Shaping a minibinder against YbeY

The surface of the bacterial endoribonuclease YbeY covered here spans the face of a beta sheet, the helices beside it and an exposed loop, mixing hydrophobic patches with acidic side chains. A 66-residue minibinder lies across it with two helices and a C-terminal tail.

Target: MDVLISDLQDKIPVDLTVLKQMALTILAHLQCDSRCELSVALVDDQEMQRLNREYRGIDHSTDVLSFALQEAQEPSLIPAPSDESDWPIMLGDVILSTETTQRQAREHGHSFERELYFLVIHGILHLIGHDHHTDEEARIMEDLEQTLLSKLTL

Starting binder: SPHALLIALLMPHMKKDFPRMLKKVIKENKNSEQLKKKIIEFLKEFFAFYGEQLKKVLATKAKSSQ

In silico complex, binder last:
Amino acid sequence: MDVLISDLQDKIPVDLTVLKQMALTILAHLQCDSRCELSVALVDDQEMQRLNREYRGIDHSTDVLSFALQEAQEPSLIPAPSDESDWPIMLGDVILSTETTQRQAREHGHSFERELYFLVIHGILHLIGHDHHTDEEARIMEDLEQTLLSKLTL
Amino acid sequence: SPHALLIALLMPHMKKDFPRMLKKVIKENKNSEQLKKKIIEFLKEFFAFYGEQLKKVLATKAKSSQ
């Protein structure tokens, strides 16, 4: 199980060692397989706007984009595979705008770090097949997010 | 390229995984007459695996909060 961090912005300093440890803690609590691999990337609003326009057709920044590499996952914890395969399980990418994160932290009355780690949780849950298209899906996902957030040392 | 960032995020995983997985193949077959064959099979499978991951990147869809 590994998390690779790419800090691609210079707007807001982030402790990358702590971010990696928090993401690993999230994956462990989700009982992700030891072969799971994840990228977390930090960008500014300009780059996020470009990504959001390119991949969603929306020409403004957003807080997080997730790019899953696992297909047709059910909205549940990823079960352990049944054999001894050594091949990585590539979860995909969680890309966050630090500037949007800071604005949302201020609006919500949270620290920047609390907002950042919440958005990492949210992005990871999307990579493993959770969604919030219905009220029930949203409730399930929100309950899990709060549980996972409570496991982090903030 | 519209996929440049996602490709760049994939490459560090490949660079980390290759030596780790190759070392395991060598360790598990150290005293085997099939060592050379197993290394060649691993090389073919490794680049096929990452070729499939690249195809997924090129076809990927984004999800966001709210």

All structures and outcomes here are computed rather than measured, with each change judged by how a model rates the predicted interface. Every step makes substitutions in the best binder so far, called the reference, and is compared with it.

1. L6I, E45L and F49V come together. In helix 1, binder Leu6 rests on target Tyr55 and Phe67; in helix 2, Glu45 and Phe49 lie against target Trp87, and Phe49 also reaches Pro88 and Met90. The variant ranks far lower, with no reliable placement on the target. Shrinking Phe49 may strip hydrophobic cover from that loop, but the effects cannot be separated.

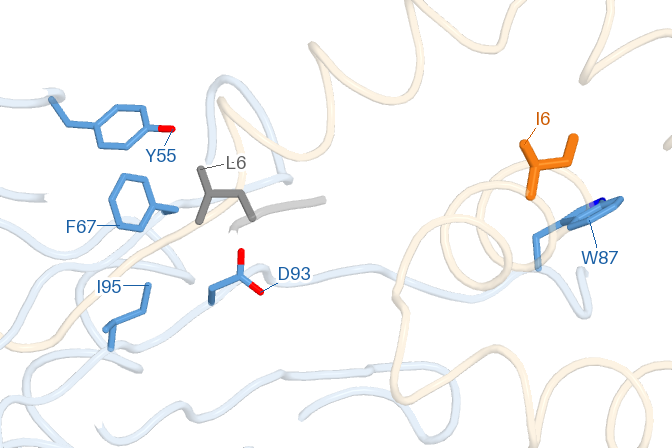
L6I near target Tyr55 and Phe67, with the variant overlaid on the earlier pose, the old side chain gray, the new one orange and target residues blue. Throughout, dashed lines are the polar contacts of just the one model drawn; only those that persist from model to model count as bonds in the text.

2. L6F, L9S and S65L alter Leu6 again, along with Leu9, which sits on target Ala41, Asp93 and Ile95, and the tail's Ser65, which hydrogen-bonds to target Asp63 and touches His122. The set is predicted to be severely damaging. Phe6 extends to target Asp93 and Ile95, Ser9 trades its packing for a hydrogen bond to Asp93, and Leu65 only grazes the target. The losses at either 9 or 65 could be responsible.

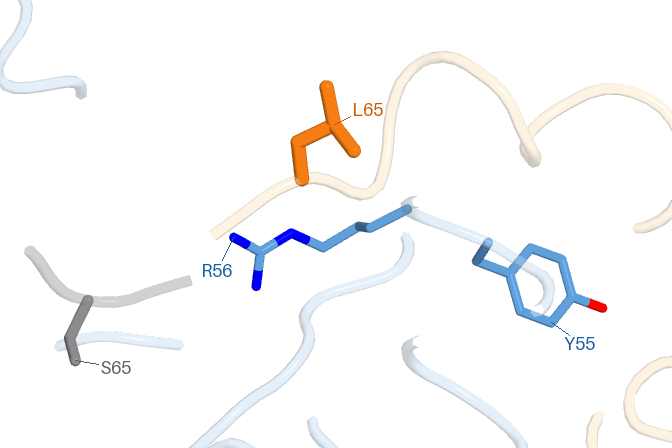
S65L near target Tyr55 and Arg56, with the old binder overlaid on the new pose.

3. L5E puts a charge in helix 1 where a leucine leans on target Leu51. It ranks lower. Glu5 still touches Leu51 and forms a salt bridge with target Arg50, but it also approaches target Glu47. Repulsion and a less hydrophobic contact probably outweigh the new ion pair.

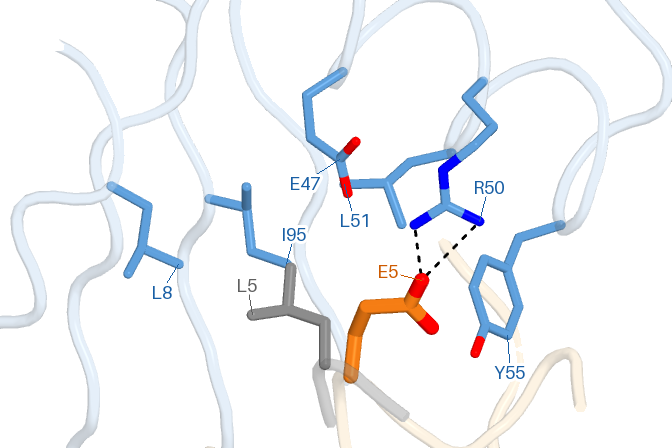
L5E among target Glu47, Arg50 and Leu51.

4. F42Y adds a hydroxyl to a helix 2 ring that lies against target Trp87. The substitution is predicted to be damaging. Tyr42 keeps that contact, while binder Met21 loses target Pro88. The hydroxyl may sit poorly in this nonpolar cluster, though the contacts offer no clear explanation.

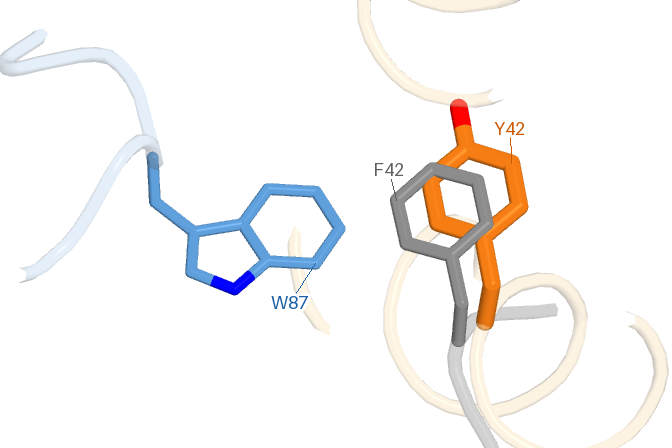
F42Y beside target Trp87.

5. R20D, F42L and E45L change Arg20 in helix 1, which brushes target Glu37 and Asp86, and two binder residues that flank target Trp87. This combination ranks far below the reference. Leu45 touches target Pro81 and Trp87, but neither Asp20 nor Leu42 holds a steady contact. Losing an aromatic ring and adding acid near an acidic surface are both plausible costs.

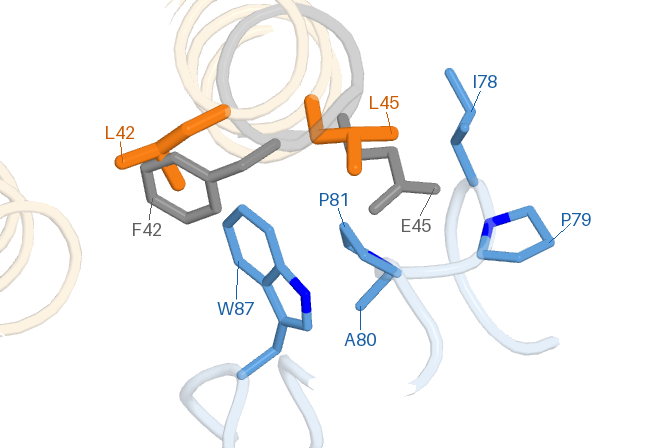
E45L and F42L near target Pro81 and Trp87.

6. L10R replaces a helix 1 leucine that only skims target Met90. The prediction is for heavy damage. Arg10 reaches target Leu69 and forms a salt bridge with Asp93, while binder Met21 loses target Asp86. Burying a large charged group here may cost more than the salt bridge returns.

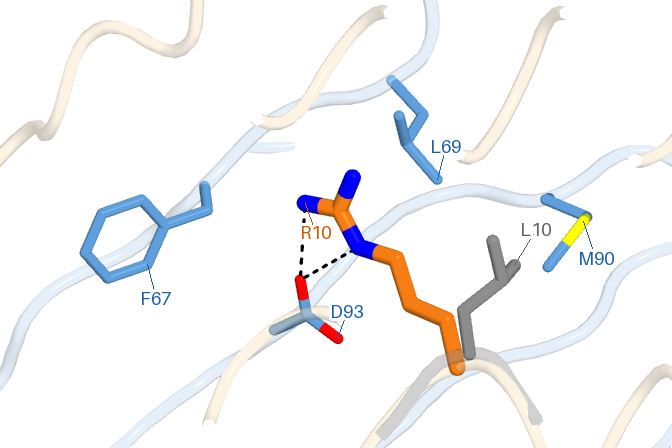
L10R with target Leu69, Met90 and Asp93.

7. P12I exchanges a proline within helix 1, in faint contact with target Leu4, for a branched hydrophobic residue. It is predicted to be tolerated, ranking about level, so the reference stays. Ile12 packs against Leu4, but binder Leu9 loses target Ile95 and its backbone hydrogen bond to Ser39. These shifts may cancel.

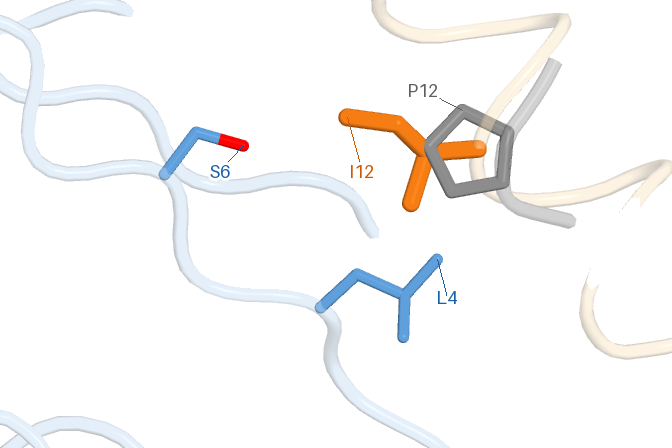
P12I beside target Leu4 and Ser6.

8. K56R changes a helix 2 lysine that touches target Leu69 and hydrogen-bonds to its backbone. The ranking hardly moves, and lysine is retained. Arginine makes the same contacts, so either long, basic side chain seems to serve.

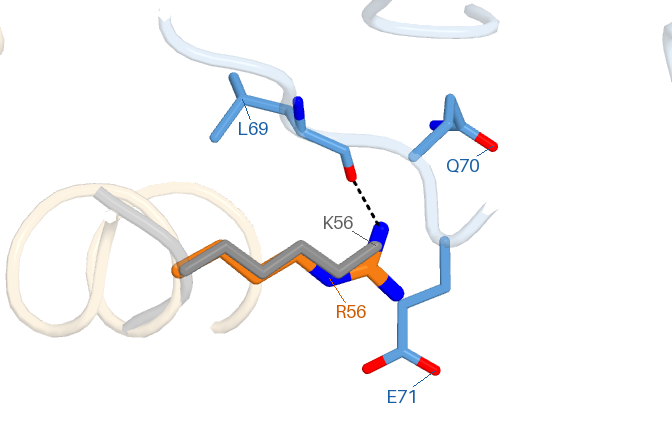
K56R near target Leu69, Gln70 and Glu71.

9. S64P removes a tail serine that touches and hydrogen-bonds to target Arg56. The substitution is predicted to be advantageous, and the variant becomes the reference. Pro64 gives up the hydrogen bond but nestles against target Tyr55, Arg56 and Phe67. Its ring probably suits these aromatic neighbors and may also stiffen the tail.

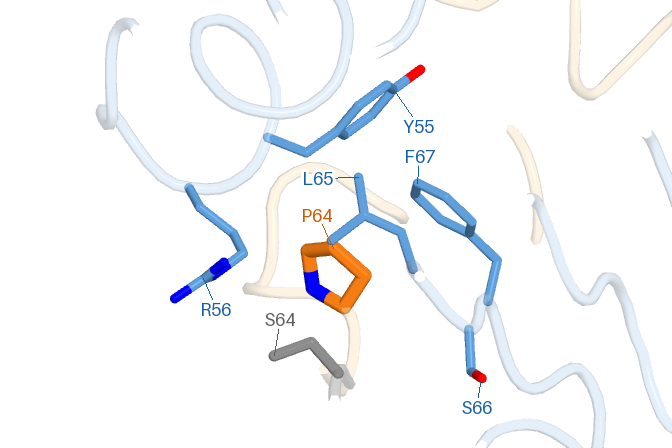
S64P near target Tyr55, Arg56 and Phe67, with the old binder overlaid on the new pose.

10. D17N neutralizes a helix 1 aspartate lying close to target Glu37. It ranks about the same and is not carried forward. Asn17 replaces the like-charge pairing with a hydrogen bond to Glu37. That looks like better chemistry, but the repulsion may have been mild to begin with.

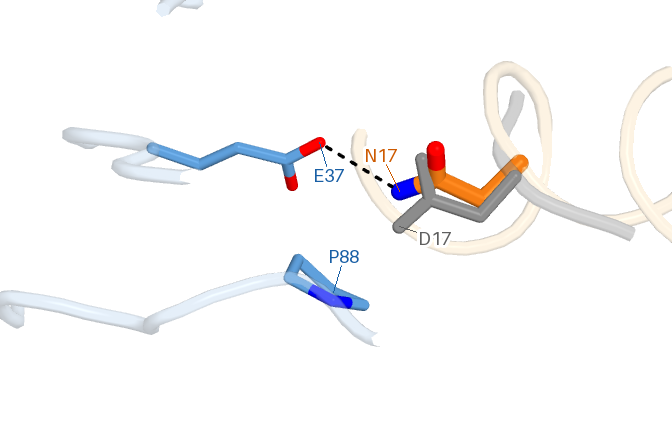
D17N with target Glu37 and Pro88.

11. L9Y puts a large aromatic side chain where leucine meets target Ala41, Asp93 and Ile95 on the sheet. The variant ranks far lower, and no dependable complex emerges. Tyrosine is probably too bulky for the space between helix and sheet.

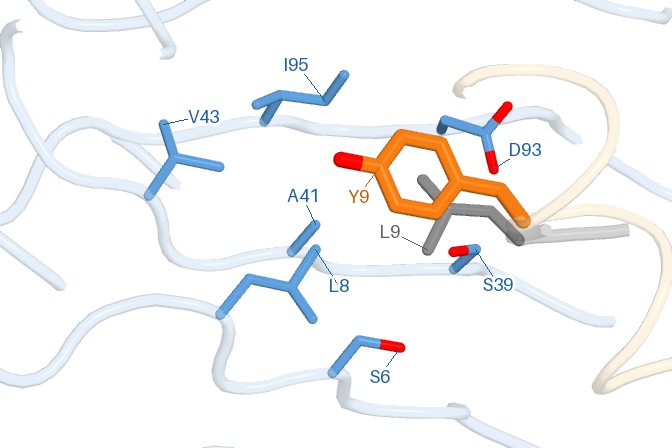
L9Y with target Ser39, Ala41, Asp93 and Ile95.

12. P12Q offers a polar replacement for the proline that grazes target Leu4. This ranks higher and is adopted as the reference. Gln12 hydrogen-bonds to target Ser6, and binder Leu9 shifts from target Ile95 toward Ser39. The new bond or a more regular helix could contribute, although removing proline was not enough with isoleucine.

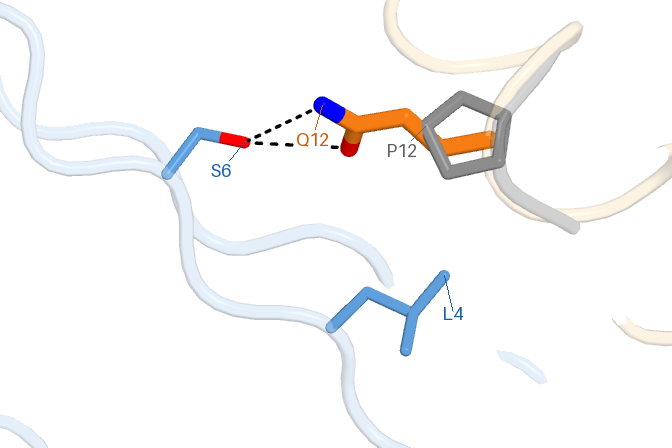
P12Q beside target Leu4 and Ser6.

13. H13L, F46V and Q66S touch all three binder segments. His13 hydrogen-bonds to target Glu37 and Ser39 while packing against Leu4, Leu38 and Met90; Phe46 rests on target Trp87; and the terminal Gln66 makes only glancing contacts. Together they are predicted to be highly damaging, leaving the binder's position uncertain. Losing the histidine's hydrogen bonds or the phenylalanine's ring seems likeliest to matter, but neither is tested alone.

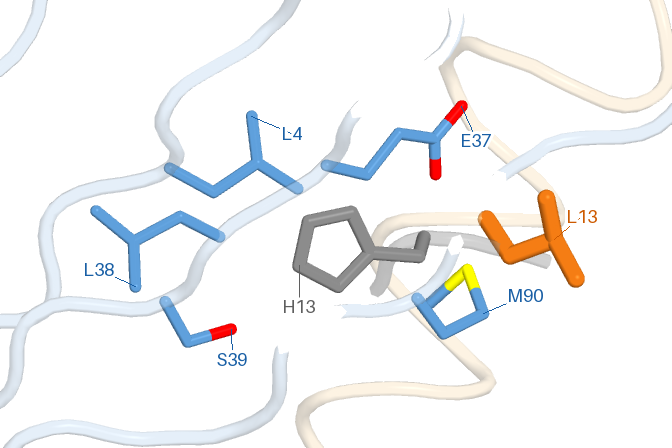
H13L near target Leu4, Glu37 and Ser39, with the variant overlaid on the earlier pose.

14. T60V swaps a hydroxyl for a methyl group at a tail position that has no stable target contact in the current reference. It is tolerated in the prediction, with no real change in rank, and the reference stands. Val60 meets target Phe67 and binder Val57 reaches target Leu69, but this extra packing evidently adds little by itself.

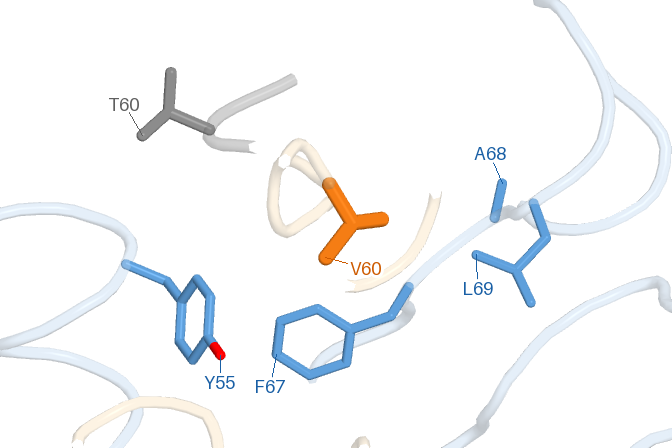
T60V near target Phe67 and Leu69, with the old binder overlaid on the new pose.

15. L9D introduces an acid where leucine now covers target Ser39, Ala41 and Asp93. The variant ranks lower. Asp9 hydrogen-bonds to target Ser6 but sits near the like charge of Asp93, and binder Leu5 and Leu6 lose target Leu51 and Tyr55, respectively. Taken with the tyrosine result, this suggests the site prefers a medium-sized nonpolar residue.

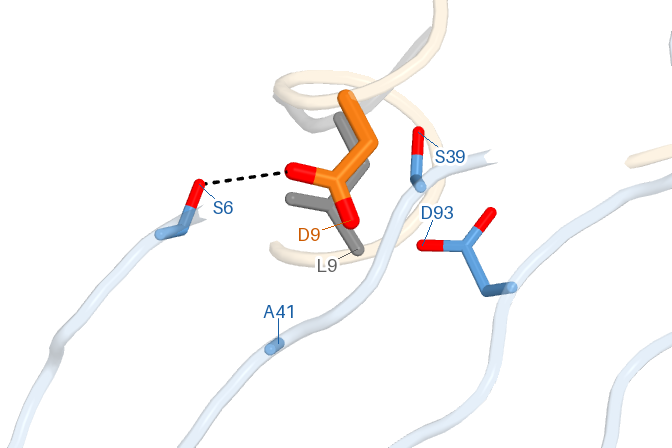
D9 from the L9D substitution among target Ser6, Ser39, Ala41 and Asp93.

16. Q12A trims away the binder side chain that hydrogen-bonds to target Ser6. The substitution is predicted to be tolerated, ranking on a par with the reference, which keeps glutamine. Ala12 only brushes target Leu4, so the hydrogen bond appears dispensable. Alanine and glutamine both favor helices more than proline or isoleucine do, which may better explain this position.

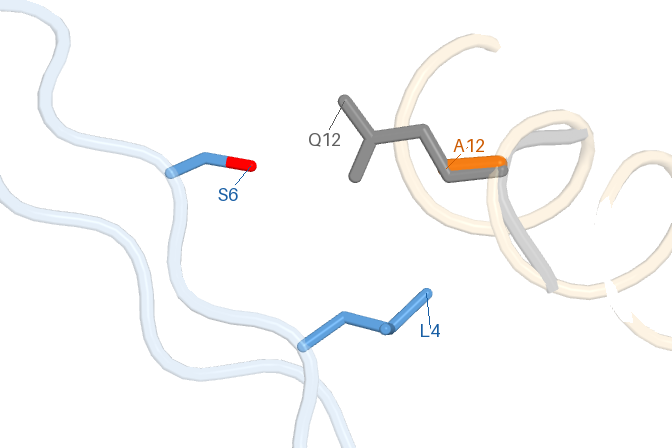
Q12A beside target Leu4 and Ser6.

17. P2K, E45D and T60V change Pro2, which touches target Glu54 near the binder's N terminus; Glu45, which lies on target Trp87; and Thr60, which lacks a steady partner. The trio is predicted to be advantageous and becomes the reference. Lys2 packs against target Glu54 and Tyr55 and hydrogen-bonds to Tyr55 through its backbone, Asp45 stays on Trp87, and Val60 meets target Phe67 and Leu69. Lysine may suit the acidic Glu54, though no salt bridge appears. T60V alone was neutral, so the gain probably involves one or both of the others.

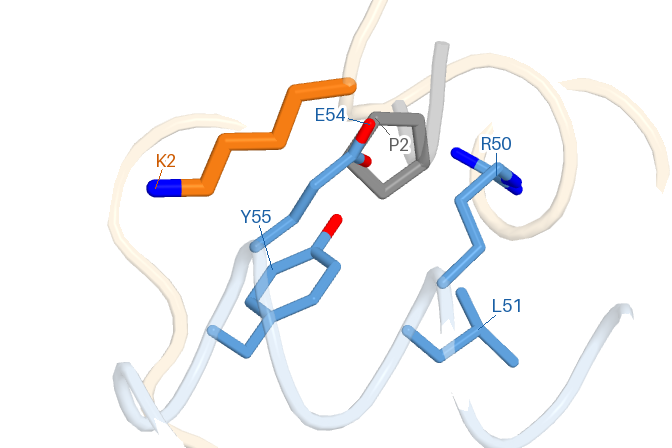
P2K near target Glu54 and Tyr55.

The best design overall carries P2K, P12Q, E45D, T60V and S64P. It ranks far higher than the starting binder, and its interface is predicted with confidence.

Final binder: SKHALLIALLMQHMKKDFPRMLKKVIKENKNSEQLKKKIIEFLKDFFAFYGEQLKKVLAVKAKPSQ

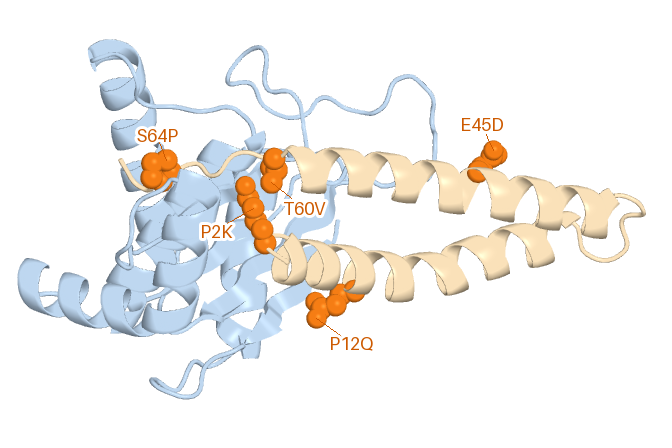
The final complex, with the target pale blue, the binder pale orange and the side chains that differ from the start as orange spheres.

Against YbeY, the predictions favor nonpolar side chains along helix 1: leucine at binder position 5 against target Leu51, at 9 over the sheet, and at 10. Position 12 does well with a helix-friendly residue such as glutamine or alanine. In helix 2, they favor keeping Phe42, Phe46 and Phe49 around target Trp87, though only position 42 is tested alone. Binder Leu6, His13 and Ser65 also look worth keeping, on the weaker evidence of their contacts and of grouped substitutions.

Toward target Tyr55, Arg56 and Phe67, the predictions favor proline at binder position 64, while Lys2, Asp45 and Val60 are supported only as a set. They disfavor bulk or acid at 9, a hydroxyl on the ring at 42, and trading leucine for glutamate at 5 or arginine at 10, even when a salt bridge forms.